# A minibinder for the strand edge of a bacterial GIY-YIG nuclease family protein

A phenylalanine on an exposed β-strand marked this site on the target, a bacterial GIY-YIG nuclease family protein. Both a strand and a helix of the 89-residue minibinder met it. Every structure and outcome below reflects a prediction model's view of the interface, and none was measured in a lab.

Target sequence: MPLPYCVYVLNSLKDHKHYIGFTMNLENRIVDHNEGKTTSTAPRRPLELIYCEFHKSKEDAMRRERYFKTTAGKKVLKLMLREALIKYKD

Starting binder: DNEKIMEELVEALKKLAEEQGVIAEQKLDKPLRAEFDLELEGEKFSLIIELEKSKKTGKFEPFYFFEFKKSSKAIIKAIQKIAEELLKR

In silico complex, binder last:
């Protein structure tokens, strides 16, 4: 049984910038990031998951990952994060 | 028939949330988009289920979006299980 394709966004509590990634196993991938096993994020720990999407299609997931790495996609993420933080305050 | 697909996905989500100990409150009920406020162990997060018609197959395909203020190991485990079961459909 194939695992779902997941596009995820981490926030670095050290530099307050995002990391966008792709995985077929979200739980293990988040653990790997915070254990320092990913070179690009190891010096930016601790990292927290702030958003994810699950797709049945690998192509759709990869398209979404590419989109979020663009300027337009980063603006969308900033707006979502602002609203989510306000909504769940306290 | 996208309305039937969404109805089945919403029903499955409610059952899966209950099984995972996740409180689910539906905030939006439209044929192509359902929005939920979720809570696990006192932490709130959200899920959006969205249907889009594939240009390649002509079939409606679901997308599942989760947003968090904070994410615990319990939440990540629960959402991965929920997504895995929903995507089997």
């Amino acid at each position: 049984m194939p695992l779902p394709y997941c596009v995820y966004v981490l926030n670095s509590l050290k530099d307050h910038k995002h990391y966008i990634g792709f995985t077929m196993n979200l739980e293990n991938r988040i653990v790997d990031h915070n254990e320092g096993k990913t070179t690009s994020t190891a010096p930016r720990r601790p990292l927290e998951l702030i958003y994810c999407e699950f797709h049945k299609s690998k192509e759709d997931a990869m398209r979404r990952e590419r989109y979020f790495k663009t300027t337009a996609g980063k603006k969308v993420l900033k707006l979502m994060l602002r609203e989510a933080l306000i909504k769940y305050k306290d | 028939d996208n309305e039937k697909i969404m109805e089945e996905l919403v029903e499955a989500l409610k059952k899966l949330a209950e099984e995972q100990g996740v409180i689910a409150e539906q905030k939006l009920d439209k044929p192509l988009r359902a929005e939920f406020d979720l809570e696990l162990e006192g932490e709130k997060f959200s899920l959006i289920i969205e249907l889009e018609k594939s240009k390649k197959t002509g079939k409606f395909e679901p997308f599942y979006f989760f947003e968090f203020k904070k994410s615990s190991k319990a939440i990540i485990k629960a959402i991965q299980k929920i997504a895995e079961e929903l995507l089997k459909r």

That phenylalanine was the target's Phe54. The binder's fourth strand paired with the target's strand through backbone hydrogen bonds, from binder Tyr64, Phe66 and Phe68 to target Phe54, Cys52 and Ile50, respectively. The binder's second helix lay alongside, reaching from target Leu26, Glu27 and Ile30 across Phe54 to Pro4. Each design made one change to the running best, initially the starting binder.

## The rim and the central strand pair

With D37E, the predicted result was no change in binding. Binder Asp37, on the second strand, had no lasting contact with the target, and neither did the glutamate, which carried the same charge on a slightly longer side chain.

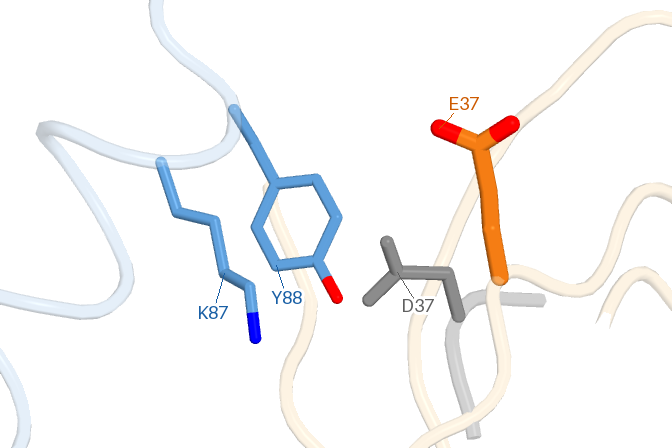
D37E near target Lys87 and Tyr88, with the old side chain in gray, the new one in orange and target residues in blue. These views use one predicted model apiece and draw its polar contacts as dashes; the text counts only contacts that most of the models share.

When R89K was engineered into the binder, the model found it an unchanged partner for the target. Arg89, the binder's C-terminal residue, only grazed target Lys56. Lysine kept both the positive charge and that marginal contact.

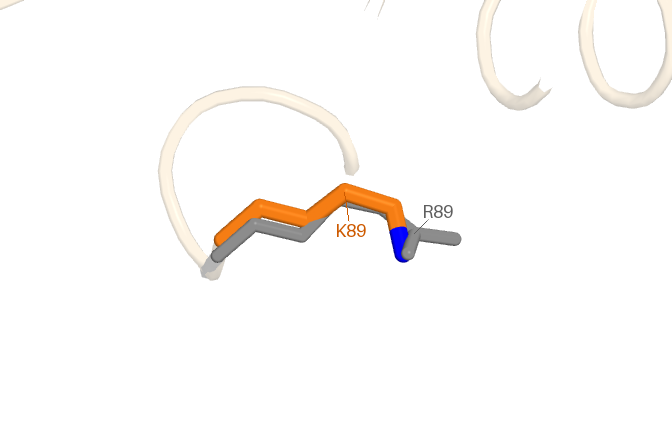
R89K, with no target residue close enough to be drawn.

F66G against the running best gave a large predicted advantage to the running best. Binder Phe66 sat in the middle of the paired strand, hydrogen-bonded to the backbone of target Cys52 while its ring lay against Cys52 and Phe54. With glycine, the binder could not be placed reliably. Losing the ring probably removed important nonpolar packing, and glycine's flexibility may also have weakened the strand.

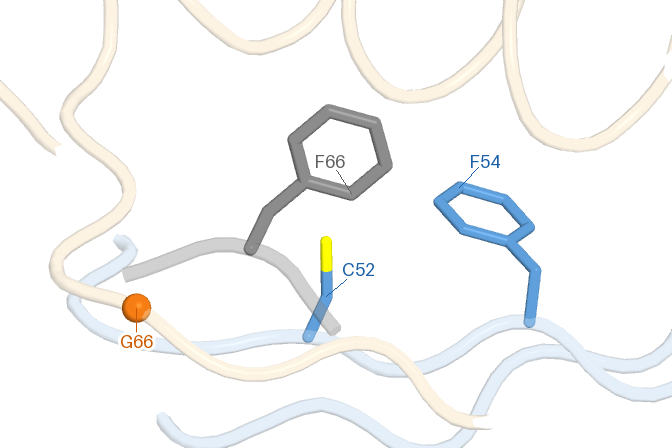
F66G laid onto the earlier design's pose, with target Cys52 and Phe54.

When the binder took on F45Q, the result was a predicted loss of binding. Phe45, on the binder's third strand, only brushed target Tyr88, and glutamine held no contact. So small a difference hardly explained the loss; the ring may instead have supported the binder's own fold.

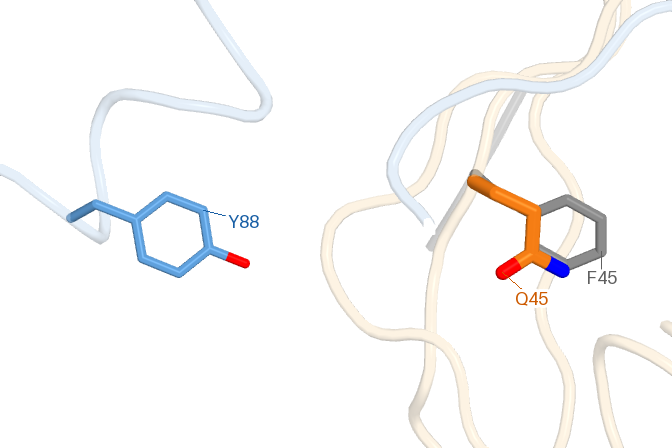
F45Q beside target Tyr88.

With K44I built in, the binder was expected to be neither a tighter nor a looser partner. Its third-strand Lys44 had no stable contact, whereas isoleucine rested against target Tyr88. A nonpolar side chain suits an aromatic ring, but this extra packing brought no evident benefit.

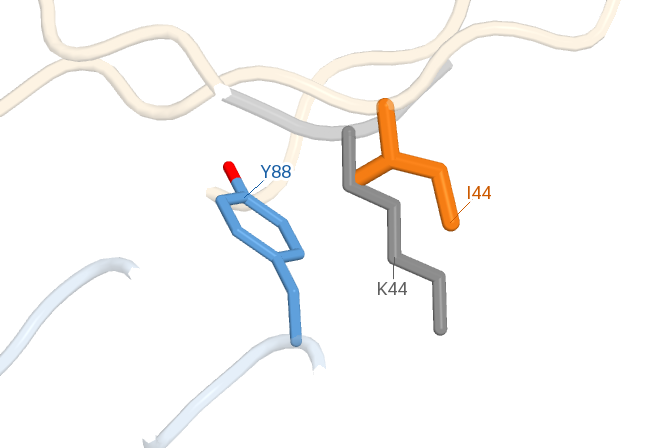
K44I beside target Tyr88.

L87F against the running best was a computed tie. Leu87, near the end of the binder's second helix, nestled among target Pro4, Phe54, His55 and Lys56, and phenylalanine reached the same residues. Elsewhere, binder Glu67 lost its contact with target Tyr51. The patch seemed to accept either hydrophobic side chain.

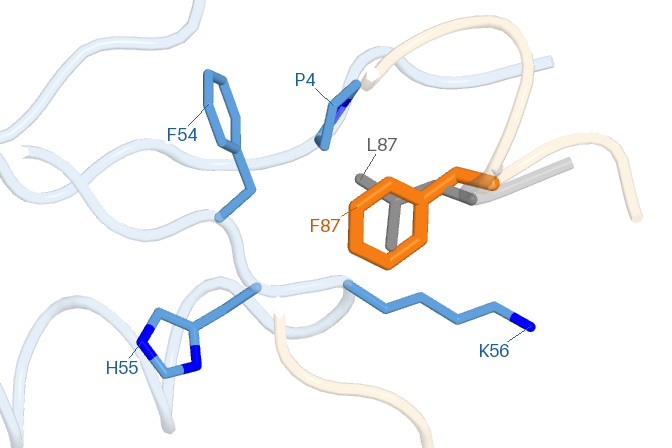
L87F with target Pro4, Phe54, His55 and Lys56.

Giving the binder K44E produced no change in modelled binding. Neither lysine nor glutamate engaged the target consistently, which probably explained why reversing the charge mattered so little. The starting binder remained the running best.

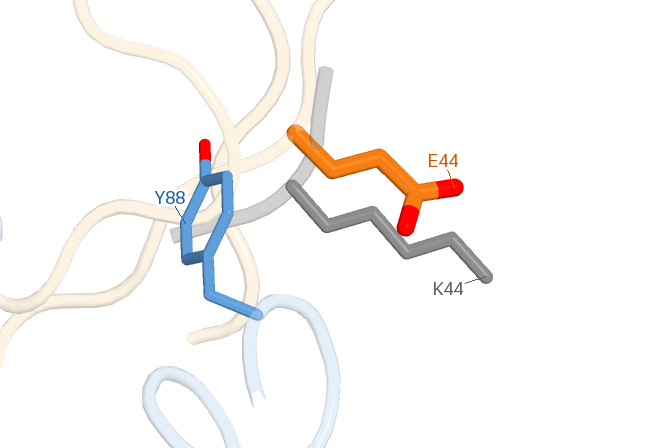
K44E near target Tyr88.

## The end of the fourth strand and its loop

Once F68L was engineered in, the binder was predicted to be a tighter partner. Binder Phe68 had touched target Leu49, Ile50, Tyr51 and Cys52. Leucine kept to Leu49 and Ile50 and preserved the backbone hydrogen bond with Ile50. Farther away, binder Arg89 gained a backbone hydrogen bond to target Lys56, while binder Glu67 and Leu87 lost contact with target Tyr51 and His55, respectively.

The narrower packing did not itself explain the gain, though a smaller hydrophobic side chain may have let the strands settle together more comfortably. F68L was carried forward.

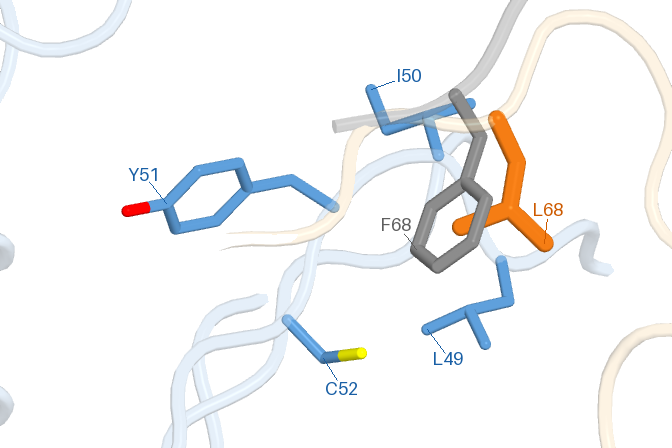
F68L with target Leu49, Ile50, Tyr51 and Cys52.

Set against this new running best, K69H came out level in predicted binding. Binder Lys69, in the loop after the strand, had no persistent target contact at this stage. Histidine leaned on target Tyr88, and binder Glu67 picked up target Ala84, but these additions gave no apparent advantage.

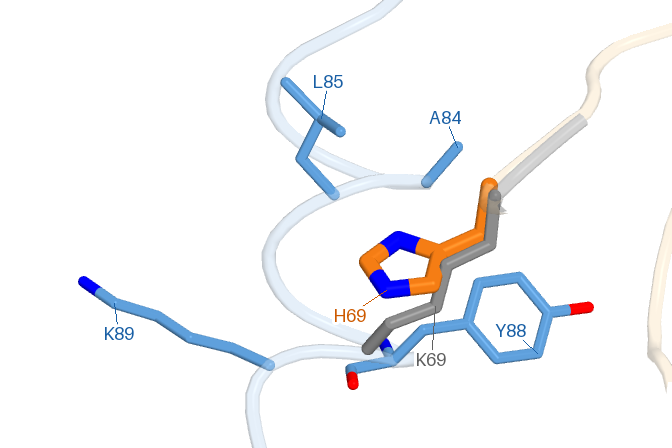
K69H with target Ala84, Leu85, Tyr88 and Lys89.

When the binder took on K69R instead, computed binding stayed about the same. Arginine retained the positive charge and skimmed target Glu48, Lys87 and Tyr88, which lysine had not steadily reached. Such glancing contacts probably contributed little.

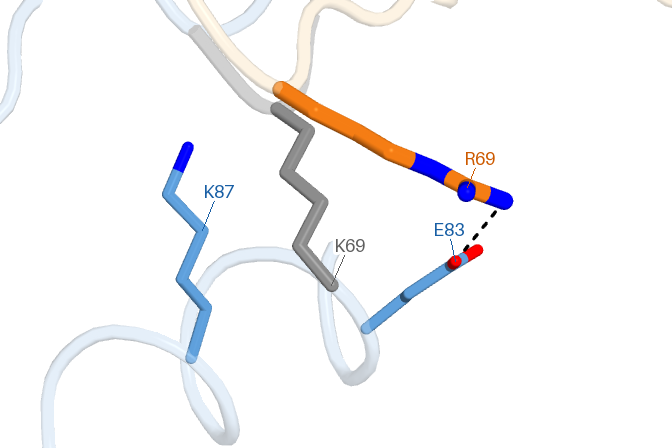
K69R with target Glu83 and Lys87.

## The helix contacts and both faces of the strand pair

With I76F engineered in, the model saw a far looser partner for the target. Ile76, on the binder's second helix, fitted among target Leu26, Glu27, Ile30 and Leu49. Phenylalanine kept the others but lost Leu26. Binder Ser71 also lost both its packing against target Leu49 and its hydrogen bond to that residue's backbone, and binder Tyr64 no longer lay against target Phe54. The ring was probably too bulky for this spot and displaced other parts of the interface.

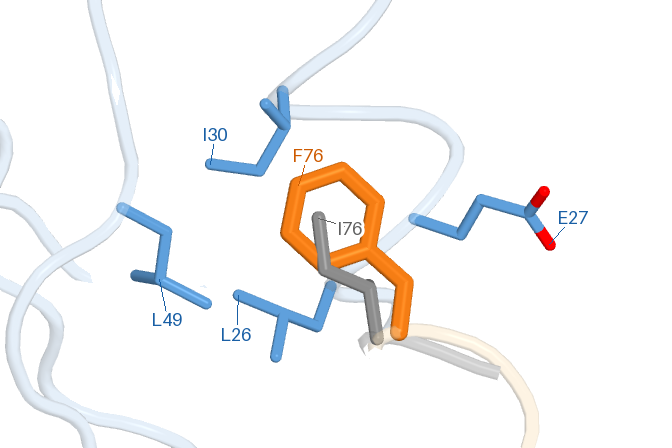
I76F with target Leu26, Glu27, Ile30 and Leu49.

Between F66N and the running best, the prediction favored the running best by a wide margin. Where binder Phe66 had covered target Cys52 and Phe54, asparagine left the model without a dependable arrangement of the complex. As with glycine, the likely causes were the missing hydrophobic surface and a residue less suited to a β-strand.

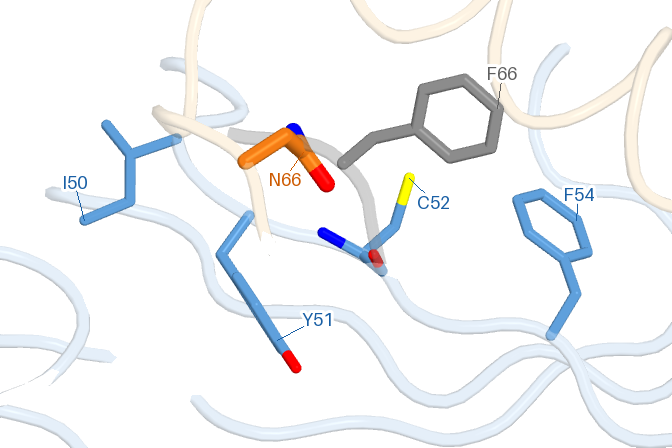
F66N laid onto the earlier design's pose, with target Ile50, Tyr51, Cys52 and Phe54.

Giving the binder E67F resulted in a predicted improvement in binding. Side chains alternate along a strand, so binder position 67 faced the opposite way from Phe66. Glutamate there had touched only target Leu81, while phenylalanine reached target Tyr51, Met80, Leu81 and Ala84. Binder Lys69 also regained contact with target Tyr88. An aromatic ring plausibly suited this largely nonpolar patch between strand and helix better than a carboxylate, which is costly to bury. E67F joined F68L in the running best.

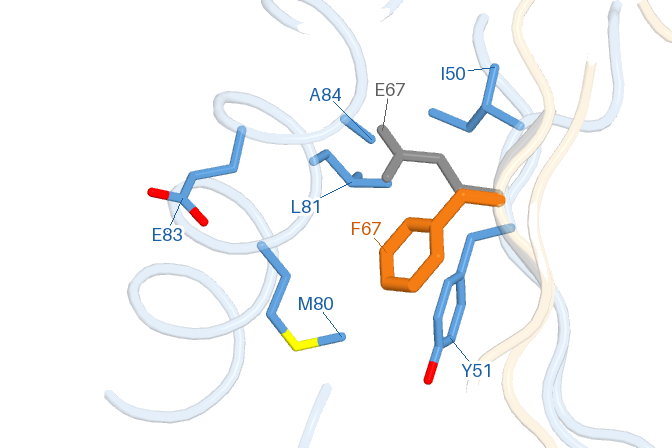
E67F with target Ile50, Tyr51, Met80, Leu81, Glu83 and Ala84.

With K44W introduced, the binder was modelled as an unchanged partner. Its Lys44 by then lightly touched target Tyr88, and tryptophan made fuller contact with that ring. Even a large aromatic side chain seemed to add little at this edge.

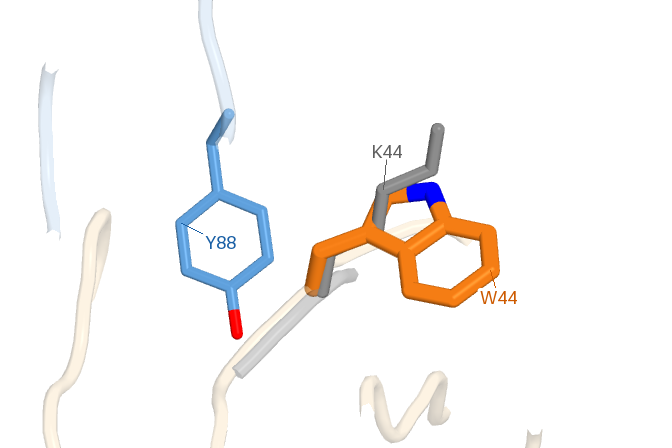
K44W beside target Tyr88.

I76V versus the running best was a predicted draw. Valine, one carbon smaller than binder Ile76, held on to target Leu26 and Glu27 but no longer reached Ile30 or Leu49. A salt bridge to target Lys87, present by this stage, shifted from binder Asp37 to binder Glu35. Together with I76F, this suggested that the position tolerated a little less bulk much better than more.

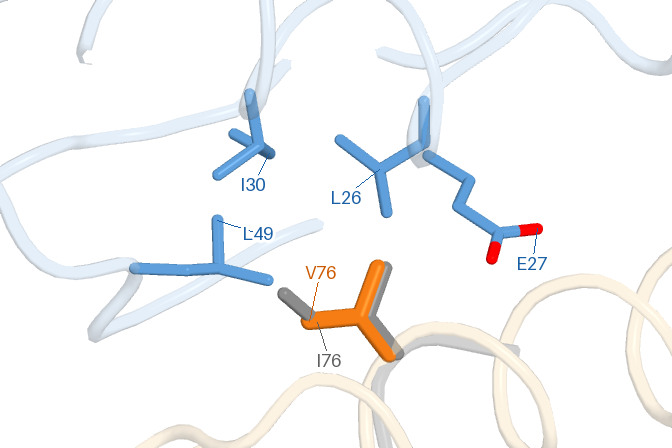
I76V with target Leu26, Glu27, Ile30 and Leu49.

## The flanks of the site

When the binder took on K44I again, this time on top of F68L+E67F, the expected result was no change in binding. Isoleucine turned lysine's faint touch on target Tyr88 into packing, with as little effect as it had in the starting binder.

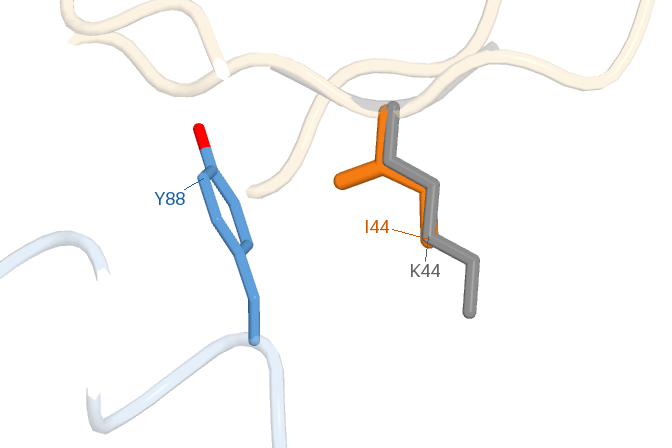
K44I with target Tyr88.

Engineering in F63V gave the target a tighter predicted partner. Binder Phe63, early in the fourth strand, lay against target His55, and valine did too. The differences appeared nearby, where binder Pro62 gained contact with target Lys56 and binder Leu87 with target Phe54. Valine is compact and favors β-strands, so it may have allowed this end of the interface to close more snugly. F63V was carried forward.

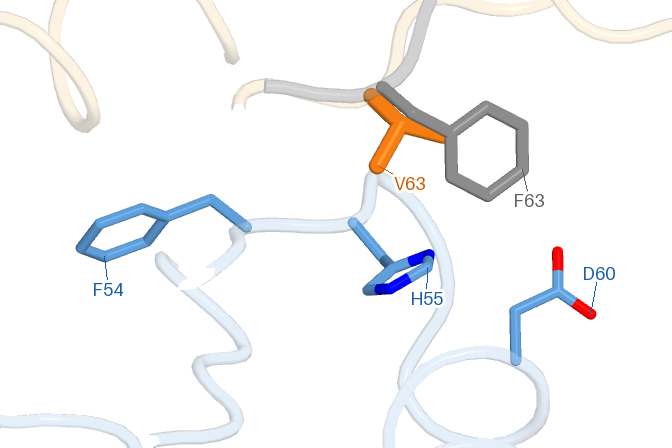
F63V with target Phe54, His55 and Asp60.

E84T and the running best tied in computed binding. Glu84, on the binder's second helix, rested on target Pro4, which the shorter threonine scarcely reached. Binder Ser46 gained packing against target Tyr88, while binder Pro62 lost its contact with target Lys56. The change was not kept.

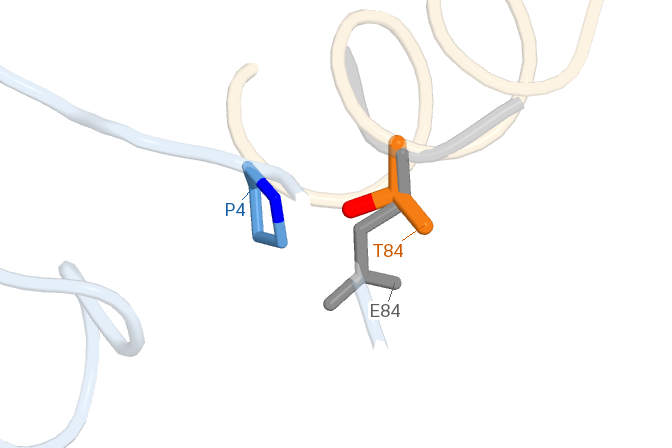
E84T beside target Pro4.

## The interface as a whole

The best design overall was F63V+E67F+F68L. It was predicted to bind far better than the starting binder, and its interface was modelled with confidence.

Final binder: DNEKIMEELVEALKKLAEEQGVIAEQKLDKPLRAEFDLELEGEKFSLIIELEKSKKTGKFEPVYFFFLKKSSKAIIKAIQKIAEELLKR

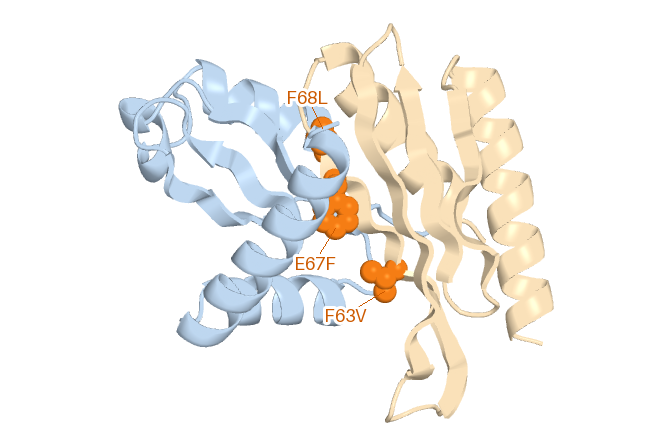
The whole final complex, with the target in pale blue, the binder in pale orange and side chains that differ from the start as orange spheres.

The predictions favored a binder strand paired with the backbone of target Ile50, Cys52 and Phe54, carrying hydrophobic side chains sized to each spot. Aromatic rings suited binder position 66, over target Cys52 and Phe54, and position 67, against target Tyr51, Met80, Leu81 and Ala84. Toward the strand's ends, the binder's smaller Val63 and Leu68 were preferred to phenylalanine. On the binder's helix, isoleucine or valine served at position 76, and leucine or phenylalanine at 87.

The changes to avoid, by these predictions, were glycine or a small polar residue at binder position 66, a bulky ring at 76, and a polar replacement such as glutamine for binder Phe45. The changes tried at binder positions 37, 44, 69, 84 and 89 made little difference, even when they added contact with target Tyr88. What the predictions rewarded was well-fitted nonpolar packing along the paired strand.